Designing an antibody against a bacterial ferredoxin

How does an antibody grip a small, acidic protein? The site on this bacterial ferredoxin mixes carboxylates, glutamines and backbone groups with scattered nonpolar side chains. Water already serves the polar groups well, so a binder that displaces it must supply suitable partners in return.

The target sequence is: MRVEADQPKCVASGQCVLAAPDVFDQDDDGIVVVLDDHPEESMHDDVREAAAICPAAAIRLADK

The starting antibody Fv has these heavy and light variable domains: VH: QVQLVQSGAEVKKPGASVKVSCKASGYTFTSYYINWMRQAPGQGLEWMGWILPSNEYTTYADKFQGRVTFTLDTSISTAYMELSRLRSDDTAVYYCARGPILAKYVQHDKWGQGTLVTVSS VL: DVVMTQSPLSLPVTLGQPASISCRSSQSLQITSGYSFLHWYLQKPGQSPQLLIYLASNRYWGVPDRFSGSGSGTDFTLKISRVEAEDVGVYYCMQDYFFTQTFGQGTKLEIK

Computed backbone of the complex, before any changes:
């Protein structure tokens, strides 16, 4: 799984950081930052949850 | 001190529109969502949607989609809610409340004082 | 849509006695990291709502420790260990799991 954040579309959401804190963080302006763009399988459910609850679909997920 | 101060009560006729203001002070306006809620007399709270001041991204509750518009004037730290095609069952107290964008802060910790909108037929 | 159901809707309580309010959601509000996106508010007569509990169990600043929240997933409880006169009002649970928000119907707490 590859994780990307569309920072121009970023809707600062504390909920997606709470869903996958090892993969996402926020800068001081609340813009999402990807900490781990190839998370381990054990994190994939958390990452899919973060993408689903993030408004504006700012988080994109790819299989590769 | 964090404050959200709303505009005064309004009386409207059916079919009109109303625009309620919410002026924020005591915090960085762009660091918090502005949520809008309403409460009909003797009824519970109903969420109408939110707007993010930093980029104007909005979400409207399905019930209000097409009738409600949220706008901002960031130069005066003020949010606006406009509800159109008013009906008598739109009579309610309208609230704004802030919600943080950072995970480390708490949701809906400050609310405006409320604005009564009366729609008389 | 996530539906939030509170019980009871009316709660008369003797001063100094405990009170308990239930909130149930139509779907899980819990993420795998353990947080539940469920919050409790009190609206005292003639006032705006005020936050009591956030993320199911965390007391907001200045909230007395006689208030506690518990539960996860779909079932949540707000408890008041000893009801005081100032606790009168309507209690709401609220979910924000999907960035659309739903309030429960409210529970009116009164001193009998």
């Amino acid at each position: 799984m590859r994780v990307e954040a569309d920072q121009p579309k970023c809707v600062a959401s504390g909920q997606c950081v709470l869903a996958a804190p090892d993969v996402f963080d926020q800068d001081d302006d609340g813009i999402v930052v990807v900490l781990d763009d190839h998370p381990e399988e054990s994190m994939h459910d958390d990452v899919r949850e973060a993408a689903a609850i993030c408004p504006a679909a700012a988080i994109r997920l790819a299989d590769k | 001190q964090v404050q959200l101060v709303q505009s005064g009560a309004e009386v409207k006729k059916p079919g009109a529109s109303v625009k309620v203001s919410c002026k924020a002070s005591g915090y960085t306006f762009t660091s918090y969502y502005i949520n809008w809620m309403r409460q009909a007399p003797g009824q519970g709270l109903e969420w109408m949607g939110w707007i993010l001041p930093s980029n104007e991204y909005t979400t409207y509750a399905d019930k209000f989609q097409g009738r409600v518009t949220f706008t901002l004037d960031t130069s005066i730290s003020t949010a606006y809610m406009e509800l159109s095609r008013l009906r008598s069952d739109d009579t309610a107290v309208y609230y704004c409340a802030r919600g943080p964008i950072l995970a480390k802060y708490v949701q809906h910790d400050k609310w405006g004082q409320g604005t009564l909108v009366t729609v008389s037929s | 849509d996530v539906v939030m159901t509170q019980s009871p809707l009316s709660l008369p309580v003797t001063l100094g006695q405990p009170a308990s309010i239930s909130c149930r959601s139509s779907q899980s509000l819990q993420i795998t990291s353990g947080y539940s996106f469920l919050h409790w508010y009190l609206q005292k007569p003639g006032q705006s709502p005020q936050l009591l509990i956030y993320l199911a169990s965390n007391r907001y600043w200045g909230v007395p420790d006689r208030f506690s929240g518990s539960g996860s997933g779909t079932d949540f409880t707000l408890k008041i260990s000893r009801v005081e006169a100032e606790d009168v009002g309507v209690y709401y649970c609220m979910q924000d799991y999907f960035f659309t928000q739903t309030f429960g119907q409210g529970t009116k707490l009164e001193i009998k």

Nothing here is measured; every structure and every effect on binding is a model's prediction. Numbering runs sequentially along each chain. Antibody residues are marked heavy or light, and all others belong to the target. Each design is compared with the parent sequence, meaning the best one so far. The first parent has no reliably predicted position on the target.

Are heavy I101T and heavy A103G, both in CDR-H3, together favourable or unfavourable for binding? Unfavourable, the model predicts, and the parent stays. The swaps remove nonpolar surface and may loosen the loop, but neither sequence docks convincingly, so there are no contacts to explain the result.

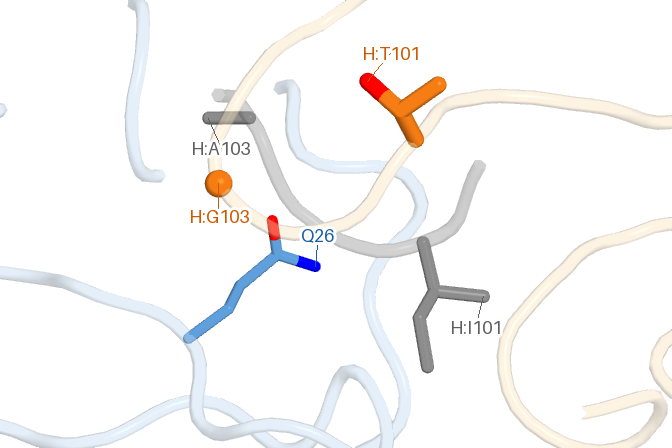
Heavy I101T and A103G near target Q26, with the old binder laid onto the new pose; in close-ups, old side chains are gray, new ones orange and target residues blue. Throughout, dashed lines are the polar contacts of just the one model drawn; only those that persist from model to model count as bonds in the text.

If the binder carries light F98R, in CDR-L3, does its binding get stronger? Yes, it is predicted to strengthen. The antibody now takes up a defined position, with the arginine's backbone hydrogen-bonding to target Q15. Its side chain bonds to the backbone of A52 and rests against I53. Arginine probably suits this spot because it combines a nonpolar stem with hydrogen-bond donors, which phenylalanine's ring lacks. This design becomes the parent sequence.

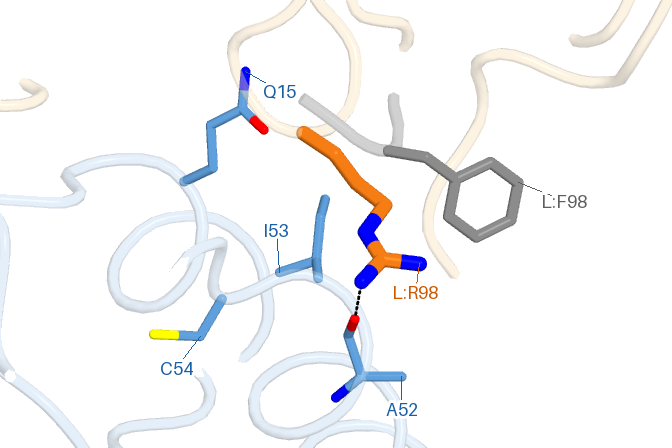
Light F98R beside target Q15, A52, I53 and C54.

Does the design with heavy A103V and light R98F improve binding? No, it is a predicted regression, and is dropped. In the parent, heavy A103 nestles against target G14 and L18 while its backbone bonds to Q26. The new design cannot be placed reliably. Valine may crowd that spot, but losing the arginine's bond to A52 could be explanation enough.

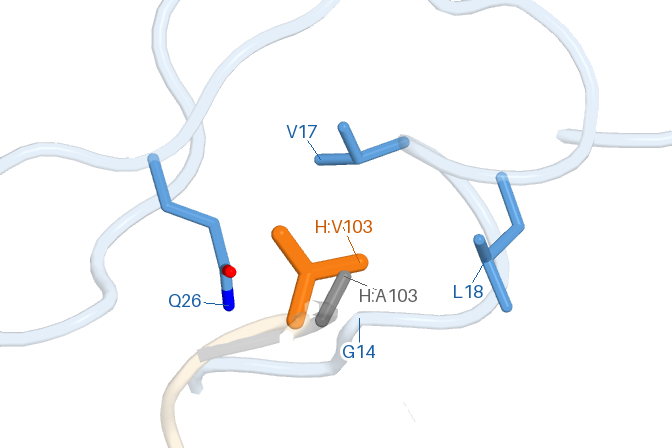
Heavy A103V with target G14, V17, L18 and Q26.

Is pairing heavy I101V with light L55E, in CDR-L2, favourable or unfavourable? Neither; it looks neutral in the model, and the parent is retained. Heavy I101 lies against target A12, D29 and G30. The shorter valine gives up that packing but preserves the backbone hydrogen bond to Q26, and elsewhere light I31 loses touch with L18. Light position 55 makes no lasting contact with either side chain. The lost packing seems tolerable in this pairing.

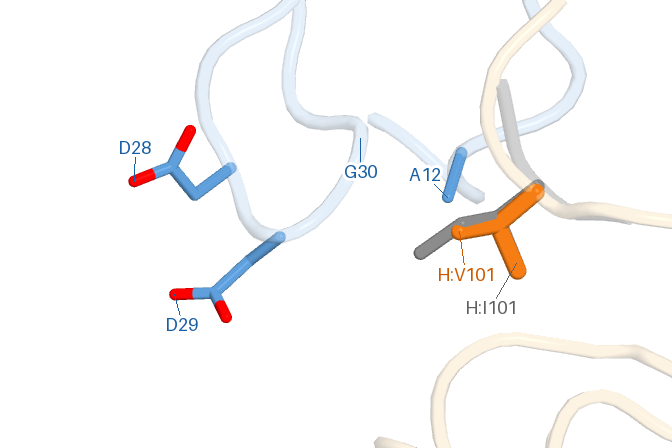
Heavy I101V with target A12, D28, D29 and G30.

Would heavy I101L together with light F37Y, in CDR-L1, strengthen binding? No, predicted binding weakens sharply, and neither swap is kept. The parent's light F37 sits against target Q15, L18 and I53, whereas this design finds no settled position. Leucine moves the side chain's branch point and tyrosine adds a hydroxyl to a packed ring, so either could spoil the fit.

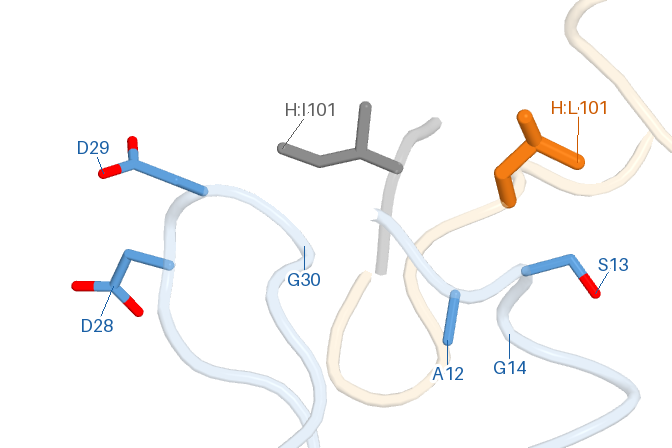
Heavy I101L among target A12, S13, G14, D28, D29 and G30.

Do heavy N55T, in CDR-H2, and light F37T make an improvement? No, the model expects a regression, so the parent stands. Heavy N55 only grazes target C10, while light F37 covers a largely nonpolar patch that threonine is probably too small to fill. That makes the missing ring the likelier reason the docking becomes uncertain, though the swaps are not tested separately.

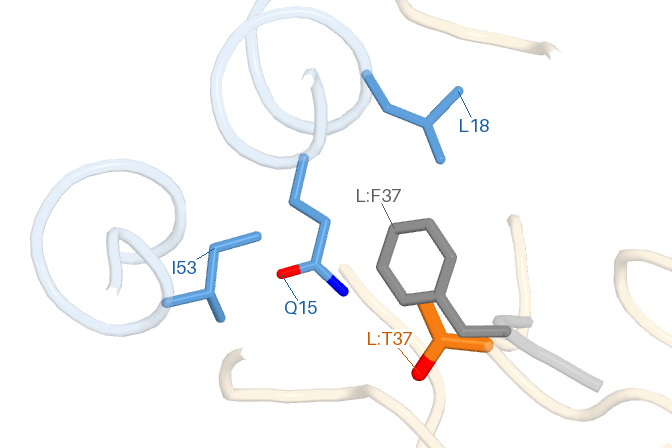
Light F37T facing target Q15, L18 and I53.

Are heavy Y57T, in CDR-H2, and heavy I101Q favourable or unfavourable as a pair? Unfavourable by prediction, and both are set aside. The parent lays heavy Y57 against target V11 and heavy I101 against A12, D29 and G30, but no dependable arrangement survives the swaps. Shrinking the first side chain and making the second polar may both cost nonpolar contact.

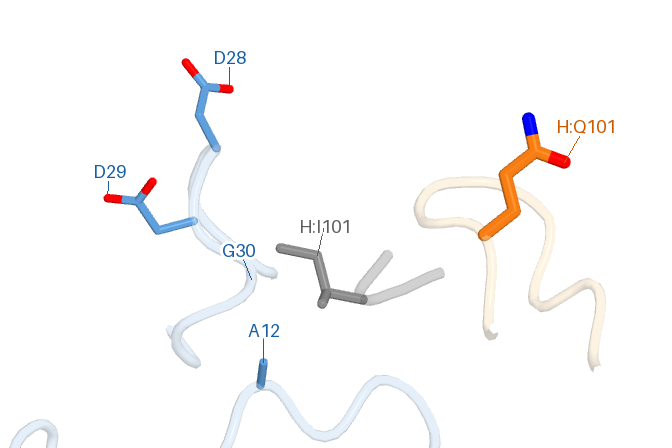
Heavy I101Q near target A12, D28, D29 and G30, with the variant laid onto the parent's pose.

If the binder carries light S33F and light F37Y, both in CDR-L1, does it hold more tightly? No, its computed binding weakens instead, and the parent is unchanged. Light S33 hydrogen-bonds to the backbone of target L18, which a phenylalanine side chain cannot do, and the new design has no clear docking position. Tyrosine at light 37 is again a suspect, but again it has company.

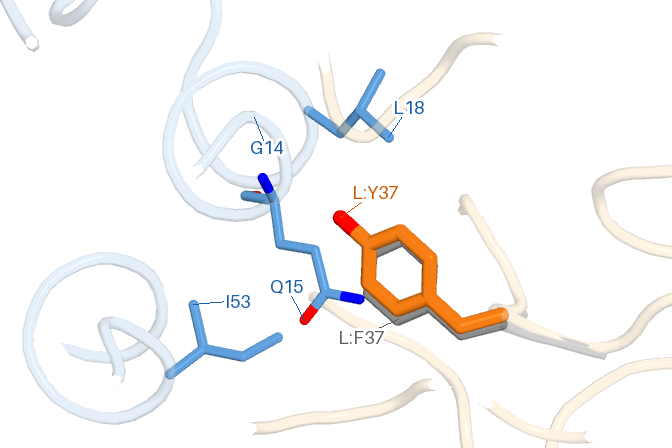
Light F37Y near target G14, Q15, L18 and I53, with the variant laid onto the parent's pose.

Does combining heavy I101T with light I31N, in CDR-L1, improve binding? No, it brings a large predicted regression and is discarded. Light I31 ordinarily presses against target L18, A19 and E49. With both isoleucines replaced by polar residues, the model no longer places the antibody with confidence, plausibly because these positions need hydrocarbon surface.

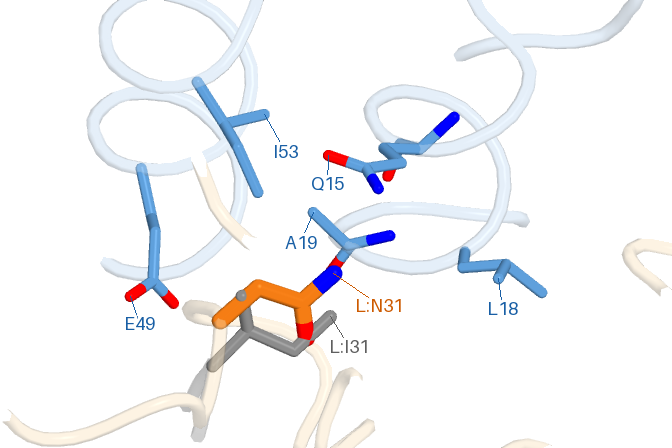
Light I31N near target Q15, L18, A19, E49 and I53, with the variant laid onto the parent's pose.

Are heavy K104Q, in CDR-H3, and light T32R, in CDR-L1, favourable or unfavourable? Favourable, according to the model. Light T32 hydrogen-bonds to target E49 through both backbone and side chain. Arginine keeps the backbone bond, stretches along D45, D46 and E49, and forms a salt bridge with D46. Elsewhere, light F99 gains contact with C54 and light F37 slips off I53. Heavy position 104 has no persistent contact before or after, so matching the acidic helix with a positive charge is the likelier cause, though unproven. Both swaps enter the parent sequence.

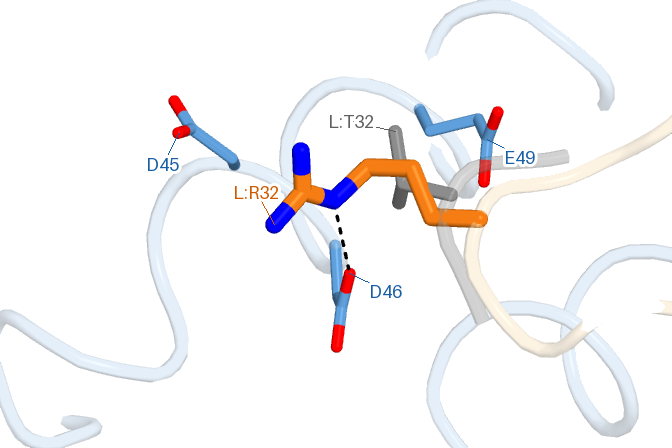
Light T32R alongside target D45, D46 and E49.

Would binding get stronger with light I31N and light R98P? No, it is predicted to become much weaker, and the parent stays. The design loses its defined position on the target. Asparagine again puts a polar group where isoleucine meets L18 and A19. Proline has neither a backbone NH nor a side-chain donor, so it probably disrupts the bonds to Q15 and A52.

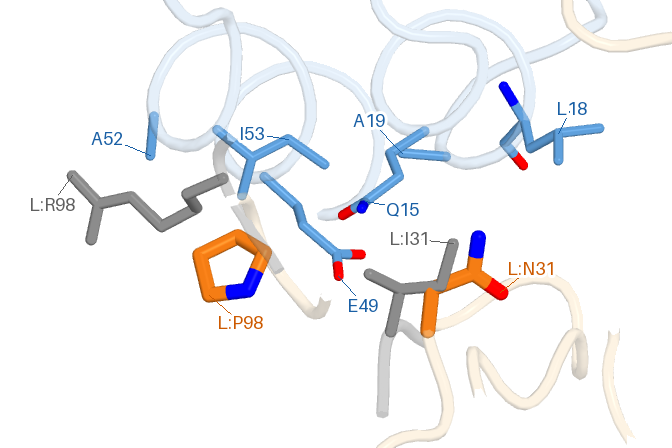
Light I31N and R98P with target Q15, L18, A19, E49, A52 and I53.

Does the design with heavy N55R and light S33T represent an improvement? Yes, a predicted improvement. In the current parent, heavy N55 hydrogen-bonds to the backbone of target C10. Arginine reaches the backbones of Q7 and P8 as well, and leans on the target's I31. Light T33 retains serine's bond to L18 and adds packing against A19.

Nearby, heavy Y33 meets A12, heavy Y57 bonds to the backbone of P8, and light F37 regains I53, while light F99 leaves C54. Arginine's long reach toward backbone carbonyls and threonine's extra methyl may both help, and both are carried forward.

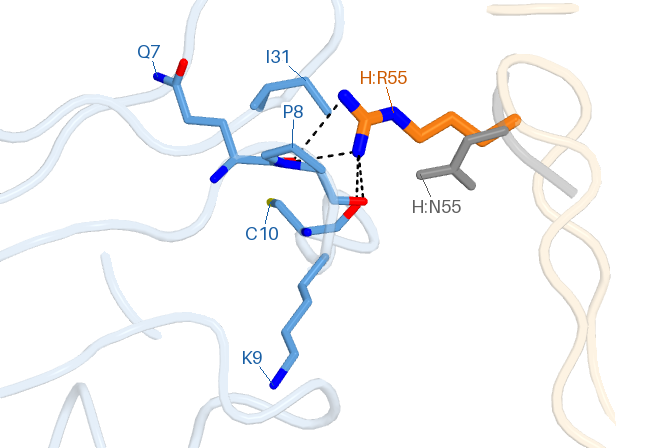
Heavy N55R beside target Q7, P8, K9, C10 and I31.

Is heavy R55N with light R98V favourable or unfavourable? Strongly unfavourable in the model, so both arginines stay. The parent uses them to reach the target's backbone around Q7 to C10 and at A52, and without them no trustworthy pose emerges. Asparagine is shorter and valine's side chain cannot hydrogen-bond, which suggests that reach and donors matter, though each swap's share is unknown.

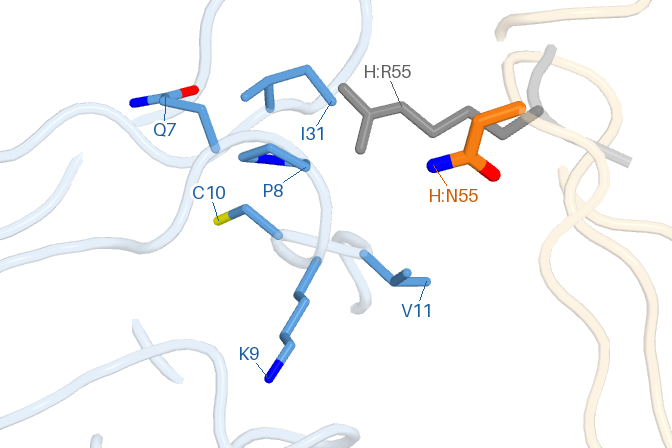
Heavy R55N with target Q7, P8, K9, C10, V11 and I31.

If the binder carries heavy A103P and, in CDR-L3, light F99N, does binding strengthen? No, it is expected to weaken greatly, and the design is dropped. Heavy A103 contacts target G14 and L18 and bonds to Q26 through its backbone; proline merely brushes Q26, perhaps because it lacks the NH. Light F99 covers S13 and P55 and makes a backbone bond to Q15, whereas asparagine only skims P55. Both losses probably contribute.

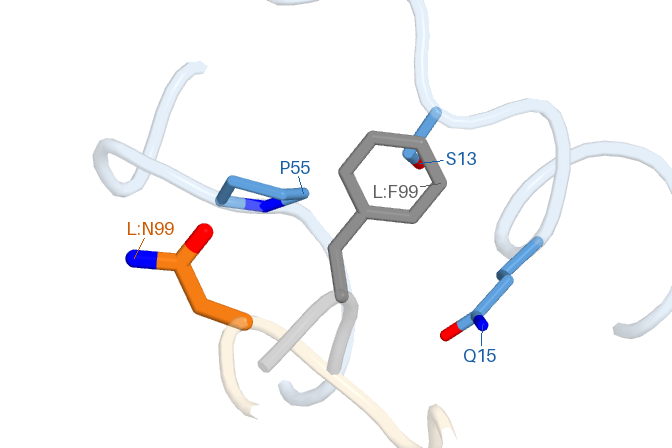
Light F99N facing target S13, Q15 and P55.

Do heavy H108L, in CDR-H3, and light I31L improve binding? Yes, the model predicts an improvement, and both are kept. Light L31 touches target L18, A19 and E49 just as isoleucine does, and heavy position 108 has no stable contact either way. The gains appear elsewhere: heavy A103 meets V17, and heavy Y105 both rests on and hydrogen-bonds to Q15. CDR-H3 may settle differently, but the swapped residues' own contacts do not explain the result.

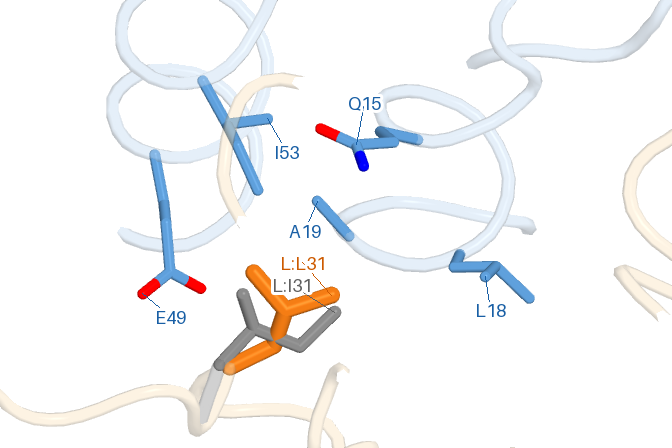
Light I31L among target Q15, L18, A19, E49 and I53.

This last design is the best overall, carrying heavy N55R, K104Q and H108L with light I31L, T32R, S33T and F98R. Its predicted binding is far better than that of the start, although the modelled interface is only moderately certain.

Its sequence is: VH: QVQLVQSGAEVKKPGASVKVSCKASGYTFTSYYINWMRQAPGQGLEWMGWILPSREYTTYADKFQGRVTFTLDTSISTAYMELSRLRSDDTAVYYCARGPILAQYVQLDKWGQGTLVTVSS VL: DVVMTQSPLSLPVTLGQPASISCRSSQSLQLRTGYSFLHWYLQKPGQSPQLLIYLASNRYWGVPDRFSGSGSGTDFTLKISRVEAEDVGVYYCMQDYRFTQTFGQGTKLEIK

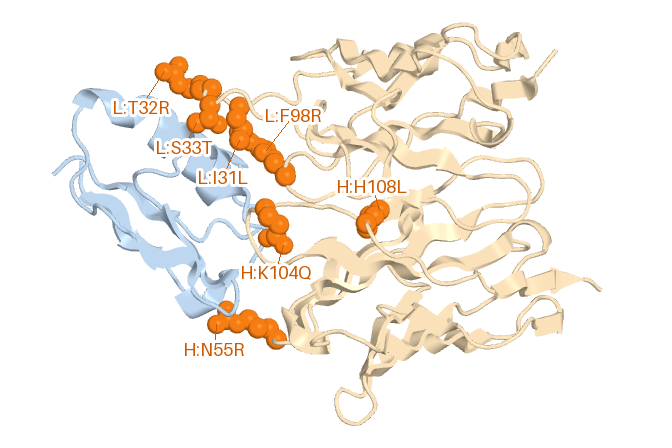
The whole final complex, with the target pale blue, the binder pale orange and side chains that differ from the start as orange spheres.

What, then, does this ferredoxin want from a binder? The predictions favour arginine where it can reach backbone carbonyls or acidic side chains: light 98 at target A52, heavy 55 at Q7 and C10, and light 32 at D45 and D46. Only light F98R is tested alone, so its support is the firmest.

They also favour nonpolar cover over the target's hydrophobic patches. That means leucine or isoleucine at light 31 and phenylalanine at light 37 around L18, phenylalanine at light 99 against P55, and heavy W50, L52 and Y57 around V11. Close to the target, they favour threonine's hydroxyl at light 33, isoleucine or perhaps valine at heavy 101, and alanine at heavy 103. Backbone hydrogen bonds from CDR-H3 to Q26 and from CDR-L3 to Q15 run through this interface, with heavy Y105 also engaging Q15.

The changes to avoid, all judged from paired swaps, are prolines at those backbone-bonding positions, polar replacements for packed nonpolar side chains, and added bulk or altered branching where the fit is already close, as at light 33, light 37 and heavy 101.